Nanobody mutants against flavodoxin

The target is flavodoxin from Bacteroidota.

Target sequence: MKTGLFYGTGTEKTTFVANKIRKAFGEDQIDIIPVESAWKRDFEAYDHIIAGTSTWFDGELPTYWDEIIPELVTLDLKNKKVAIFGLGDQTNYPDNFADGVGILADAFTSCGATLVGETSSDDYFFNASKALKNGKLLGLVLDLENQPDQTDKRIERWVKQLKEAFG

Starting nanobody, numbered sequentially rather than by an antibody scheme: EVQLVESGGGVVQPGGSLRLSCAASGFISSISITYWYRQAAGIERELIAAIRQLAGARYVDSVKGRFTISRDNSENTMYLQMNSLRAEDTGLYYCATFGFSDDDIFKFYWGQGTLVTVSS

The two are predicted to dock like this:
Amino acid sequence: MKTGLFYGTGTEKTTFVANKIRKAFGEDQIDIIPVESAWKRDFEAYDHIIAGTSTWFDGELPTYWDEIIPELVTLDLKNKKVAIFGLGDQTNYPDNFADGVGILADAFTSCGATLVGETSSDDYFFNASKALKNGKLLGLVLDLENQPDQTDKRIERWVKQLKEAFG
Amino acid sequence: EVQLVESGGGVVQPGGSLRLSCAASGFISSISITYWYRQAAGIERELIAAIRQLAGARYVDSVKGRFTISRDNSENTMYLQMNSLRAEDTGLYYCATFGFSDDDIFKFYWGQGTLVTVSS
């Protein structure tokens, strides 16, 4: 079984998180793919996909995800498992908290992928998020600005959850 | 500080072969993926091949079956074997690597390019 982590390299914070996930997952057990240089068929090469994003200040995905999503949704990702991680700032963006996580989750599930790695919303304070569905966040959300001390614990717990879900 | 250096370019007749090499001149602690790009005159640089640690090699359709990307991790060197060359393969060939520096940062490293000319 092959795991690929796809993320946009244009933000240092997302790169920082992607590297922590890589180390927690096992450096020899995961490919790290810059989404800016990904072909749509790169997603088909993996049984397990981890997709990472920041959220732009108006609740939108960064440009690199916006450019690949139209091609991504033409794929058949049935029998693949996807986990999403993203950054949020609950203090400065409480109405758009980590929206990118929700947008990516919708894109991948529209292709037939099975979403894994949902997390609790209990430790966050926000007004609205596209990542919130049925009382749970559709992926891992990290708030490096307001809750930096929680980052390593959240990643470690999530990676353990993913390894169980990936099988 | 880390530099990628391509070599192996040159002039070759249609149907011929060349082997390009890409070597790092400094320390890269971990390489996740290596790319080959080409750039014909007046055209934007095109990604043509990549090799990943787990998922292996992939190619754009125009070179699939003719080009083979490979890596020699013991020498920190990447290769592009180009067979059955055609005039449209003429261009500057660049390697690029996405990997870790000694600063624990994922980073792109680029070569300066090697010229391949396919002509009678």

All structures and binding outcomes here come from calculation, not from measurement.

1. What does Ser32Tyr, in the binder's CDR1, do to the starting design?

Prediction: The modelled interaction is essentially unchanged, and the starting design remains the current lead. Serine hydrogen-bonds to the backbone of target Ile32, whereas tyrosine finds no lasting partner. Contacts elsewhere are both gained and lost, which may even out.

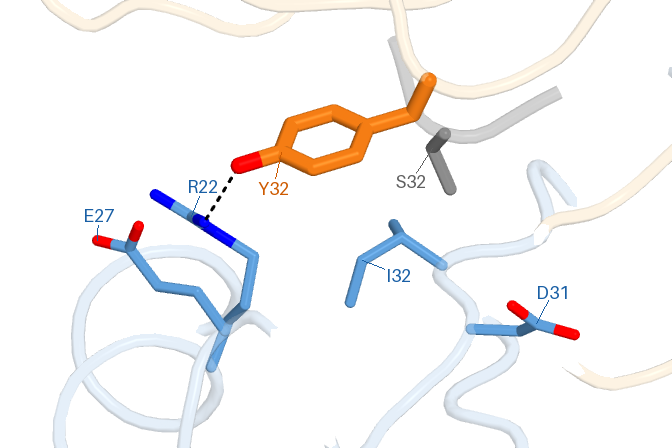
Ser32Tyr near target Arg22, Glu27, Asp31 and Ile32, with the old side chain gray, the new one orange and target residues blue. Throughout, dashed lines are the polar contacts of just the one model drawn; the text counts only contacts that most of the models share.

2. How does Arg52Asn in CDR2 fare?

Prediction: It is strongly disfavored by the calculation. Arginine forms a salt bridge with target Asp42, which the shorter, neutral asparagine cannot make. The mutant has no reliably modelled binding position, so its contacts are unknown.

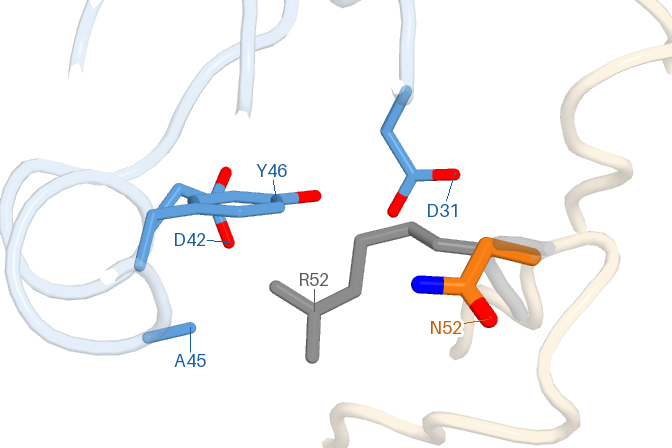
Arg52Asn, laid onto the earlier design's pose, with target Asp31, Asp42, Ala45 and Tyr46.

3. What follows from Tyr35Arg in CDR1?

Prediction: The modelled interaction gets much weaker. Tyrosine rests against target Ser37, and with arginine the binder cannot be placed with confidence. A flexible, charged chain may be a poor substitute for the ring's flat surface.

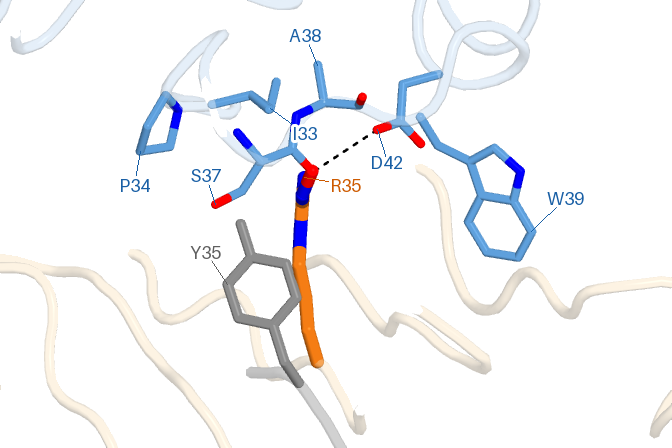
Tyr35Arg near target Pro34, Ser37, Trp39 and Asp42.

4. What is the effect of Leu54Met in CDR2?

Prediction: This mutation is computed to be unfavorable. Leucine lies against target Gln29, Ile30 and Asp31, and its backbone hydrogen-bonds to that aspartate. The mutant's placement is uncertain. Since both side chains are hydrophobic, leucine's branched shape may be what matters.

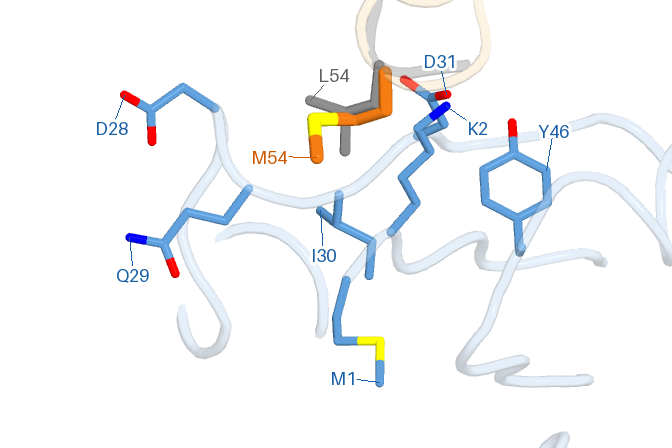
Leu54Met near target Gln29, Ile30 and Asp31.

5. How does the calculation treat Arg52Val in CDR2?

Prediction: It is strongly favored, and this mutant becomes the current lead. The salt bridge to target Asp42 gives way to valine packing against target Asp31. Binder Asp61 also gains a salt bridge to target Arg41, while binder Val60 leaves target Trp39. Given the asparagine result, the benefit seems to come from nonpolar character and not simply from a shorter side chain.

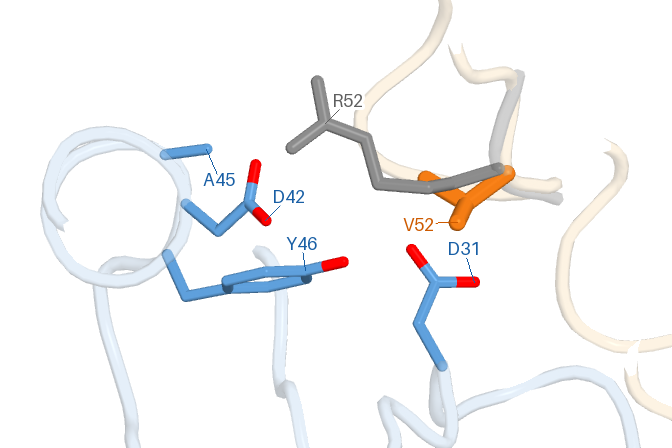
Arg52Val with target Asp31, Asp42, Ala45 and Tyr46.

6. What happens with Tyr35Gln/Ala55Asp, spanning CDR1 and CDR2?

Prediction: The modelled interaction gets weaker. Glutamine only grazes target Ser37, where tyrosine packs. Binder Asp55 keeps alanine's backbone hydrogen bond to target Asp31 and its contact with target Tyr46, and adds a salt bridge to target Lys2. Lost ring packing or the cost of stripping water from aspartate could outweigh the added contacts, but neither mutation is tested alone.

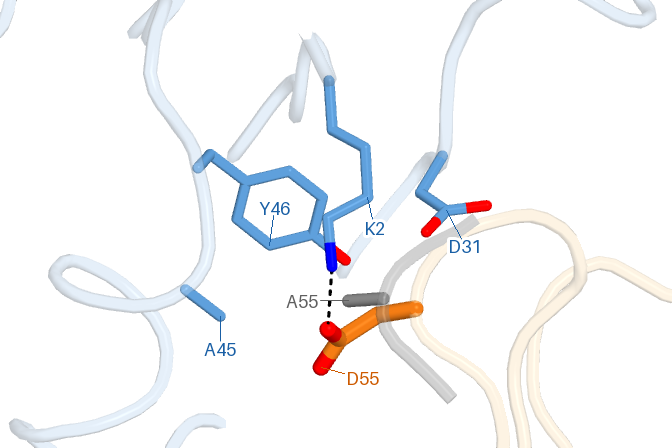
Ala55Asp with target Lys2, Asp31, Ala45 and Tyr46.

7. Where does the CDR2 pair Ala55Lys/Tyr59Met stand?

Prediction: It is computed to be highly unfavorable. In the current lead, Ala55 touches target Tyr46 and makes a backbone hydrogen bond to target Asp31, while Tyr59 makes one to target Arg41. The mutant gives no dependable complex, so contacts cannot show which mutation is responsible.

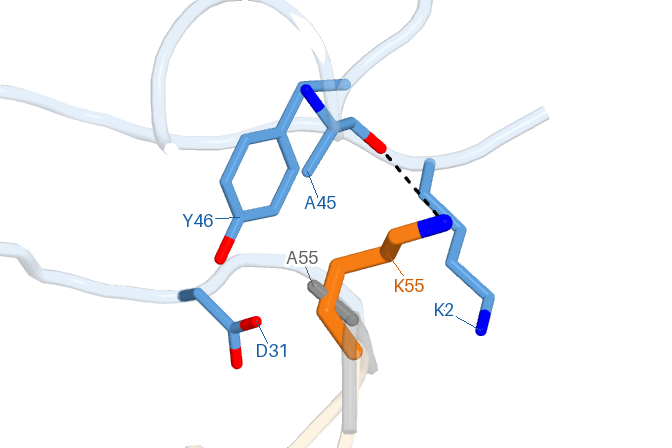
Ala55Lys near target Lys2, Asp31, Ala45 and Tyr46.

8. What comes of Ser30Lys/Leu54Ala, in CDR1 and CDR2?

Prediction: The calculation strongly disfavors the pair. Binder Ser30 hydrogen-bonds to target Arg22, and binder Leu54 covers target Gln29 through Asp31. How the mutant would sit is unresolved. Lysine could repel the arginine and alanine offers less packing surface, but this pair does not separate the two effects.

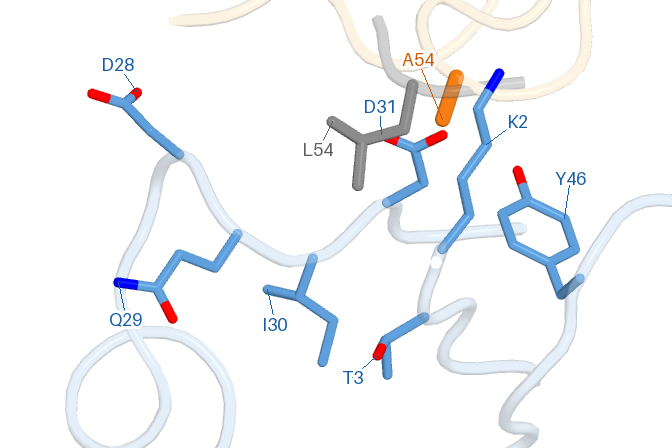
Leu54Ala near target Asp28, Gln29, Ile30 and Asp31.

9. How does Val52Tyr in CDR2 compare with the current lead?

Prediction: The modelled interaction gets stronger, and tyrosine is carried forward. In place of valine's contact with target Asp31, it packs against target Ile33 and Asp42 and hydrogen-bonds to the latter. Binder Tyr37, Ala50 and Arg58 gain contacts with target Ser37, Trp39 and Arg41, respectively. Tyrosine plausibly suits this mixed surface by pairing a nonpolar ring with a hydroxyl that reaches the acid.

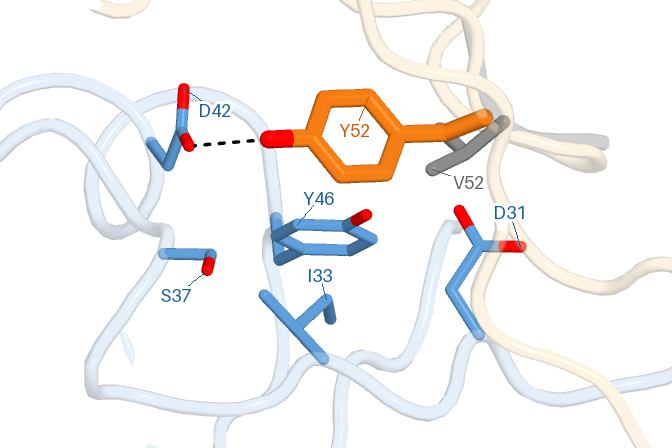
Val52Tyr with target Asp31, Ile33, Ser37, Asp42 and Tyr46.

10. What does Leu54Ala in CDR2 do on its own?

Prediction: It is computed to be very unfavorable. The backbone hydrogen bond to target Asp31 survives, but packing along target Gln29 through Asp31 disappears. The binder also loses contacts with target Ser37 and Trp39, suggesting that leucine helps seat the wider interface.

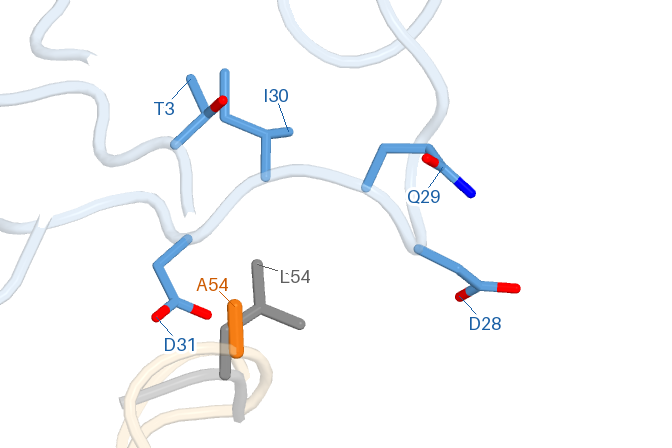
Leu54Ala with target Thr3, Asp28, Gln29, Ile30 and Asp31.

11. What is the outcome of Tyr35Asp in CDR1?

Prediction: The calculation disfavors it. Tyrosine's packing against target Ser37 is lost, and aspartate makes no consistent contact. In CDR3, binder Phe98 also parts from target Tyr7, and binder Phe106 from target Thr15. Together with the arginine and glutamine mutants, this suggests that polar chains cannot stand in for the ring.

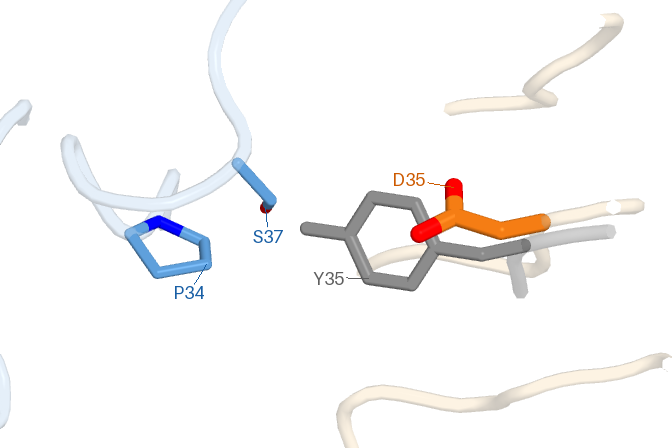
Tyr35Asp beside target Pro34 and Ser37.

12. How does the CDR3 pair Phe100Leu/Phe108Thr fare?

Prediction: It is computed to be favorable, and both mutations enter the current lead. Leucine only brushes target Asn19 and Arg22, where phenylalanine packs, and threonine gives up the other ring's contacts with target Pro34 and Ser37. Binder Ser30 gains a hydrogen bond to target Arg22, but the changes are mostly losses and do not explain the result. Neither mutation can be credited alone.

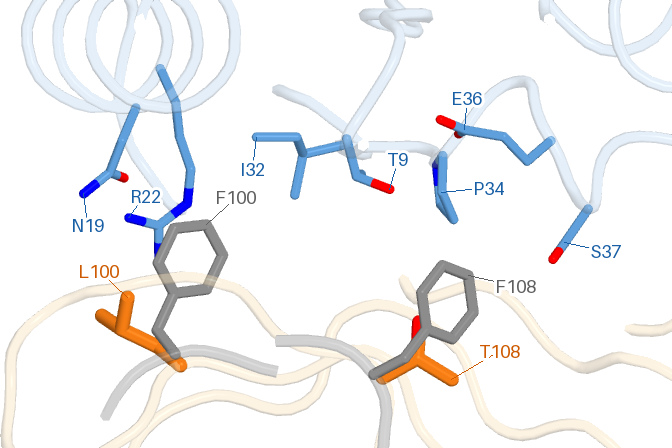
Phe100Leu/Phe108Thr near target Asn19, Arg22, Pro34 and Ser37.

13. What follows from Arg58Trp in CDR2?

Prediction: The mutation is computed to be roughly neutral and is not kept. Arginine lies against target Trp39, whereas tryptophan lies against target Arg41. Binder Phe98 gains contact with target Ile33, while binder Tyr35, Leu47 and Tyr52 lose packing. One arrangement appears about as serviceable as the other.

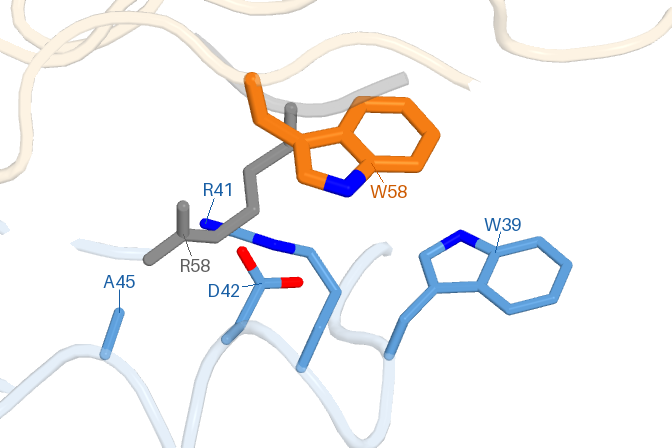
Arg58Trp with target Trp39, Arg41, Asp42 and Ala45.

14. What is the effect of Phe98Thr in CDR3?

Prediction: The modelled interaction gets weaker. Phenylalanine spans target Tyr7, Thr9, Ile32 and Pro34, while threonine reaches only the proline. Binder Asp104 also loses its backbone hydrogen bond to target Asn19 and its salt bridge to target Lys23. This largely nonpolar patch probably needs a broad side chain to cover it.

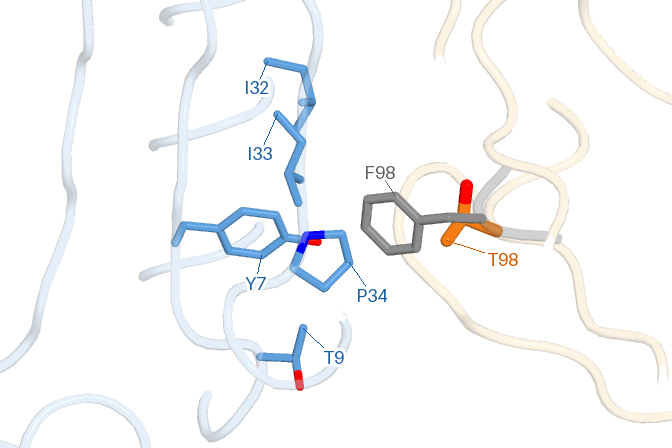
Phe98Thr with target Tyr7, Thr9, Ile32, Ile33 and Pro34.

15. How does the calculation treat Leu54Phe in CDR2?

Prediction: It is disfavored. Phenylalanine retains leucine's contacts with target Gln29, Ile30 and Asp31 and adds target Asp28. Elsewhere, binder Asp61 pairs with target Arg41, and binder Phe106 leaves target Asn19. These contacts offer no clear explanation, though the methionine and alanine results also point to a preference for leucine's size and shape.

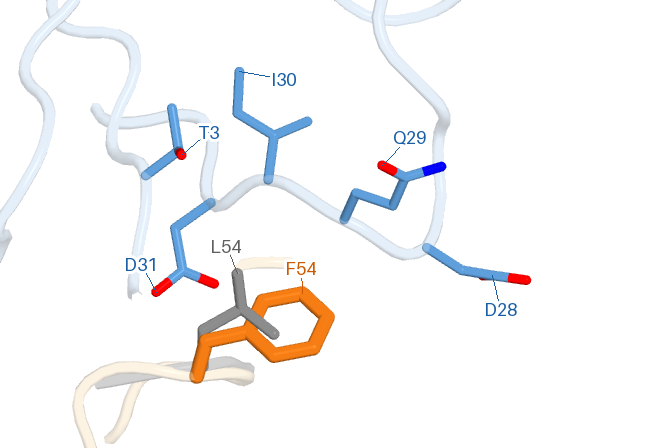
Leu54Phe near target Asp28, Gln29, Ile30 and Asp31.

16. What happens with Tyr52Arg/Phe106Ser, in CDR2 and CDR3?

Prediction: The modelled interaction gets far weaker. Arginine forms a salt bridge with target Asp42 in place of tyrosine's hydrogen bond, but lacks its packing against target Ile33. Serine hydrogen-bonds to target Tyr7, forfeiting phenylalanine's contacts with target Asn19, Arg22 and Ile32. Trading ring packing for polar contacts is a likely cost, consistent with the earlier results at position 52, although each mutation's share is unknown.

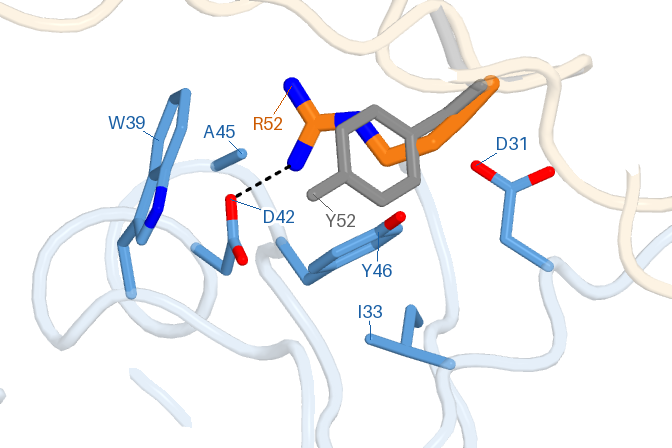
Tyr52Arg near target Asp31, Ile33, Trp39 and Asp42.

The best design overall is mutant 12, which carries Arg52Tyr/Phe100Leu/Phe108Thr relative to the start. The calculation strongly favors it over the starting design, and its interface is modelled with confidence.

Final sequence: EVQLVESGGGVVQPGGSLRLSCAASGFISSISITYWYRQAAGIERELIAAIYQLAGARYVDSVKGRFTISRDNSENTMYLQMNSLRAEDTGLYYCATFGLSDDDIFKTYWGQGTLVTVSS

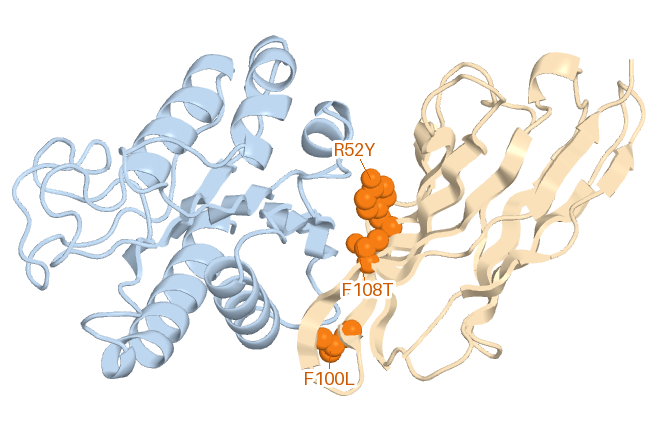
The whole final complex, with the target pale blue, the binder pale orange and the side chains that differ from the start as orange spheres.

Against this flavodoxin, the predictions favor a binder built around CDR2 packing. The backbone of binder residues 53 to 55 hydrogen-bonds to target Asp31, and position 54 prefers leucine to alanine, methionine or phenylalanine. Position 52 does best with nonpolar surface, especially a tyrosine that meets target Ile33 and hydrogen-bonds to target Asp42. Alanine is the safest choice at 55, though its replacements appear only in pairs.

In the other loops, the predictions favor keeping the rings of binder Tyr35, against target Ser37, and binder Phe98, over target Tyr7, Thr9, Ile32 and Pro34. Support for binder Phe106, Leu100 and Thr108 rests on double mutants. Binder Ser30 and Asp104 supply polar links to target Arg22 and Lys23, and binder positions 32 and 58 each tolerate the one aromatic replacement tried.

The changes to avoid, by these predictions, are charged residues at binder position 35, asparagine or arginine at 52, a different shape at 54 and a small polar residue at 98. An added salt bridge or hydrogen bond should not be expected to make up for lost packing at these sites.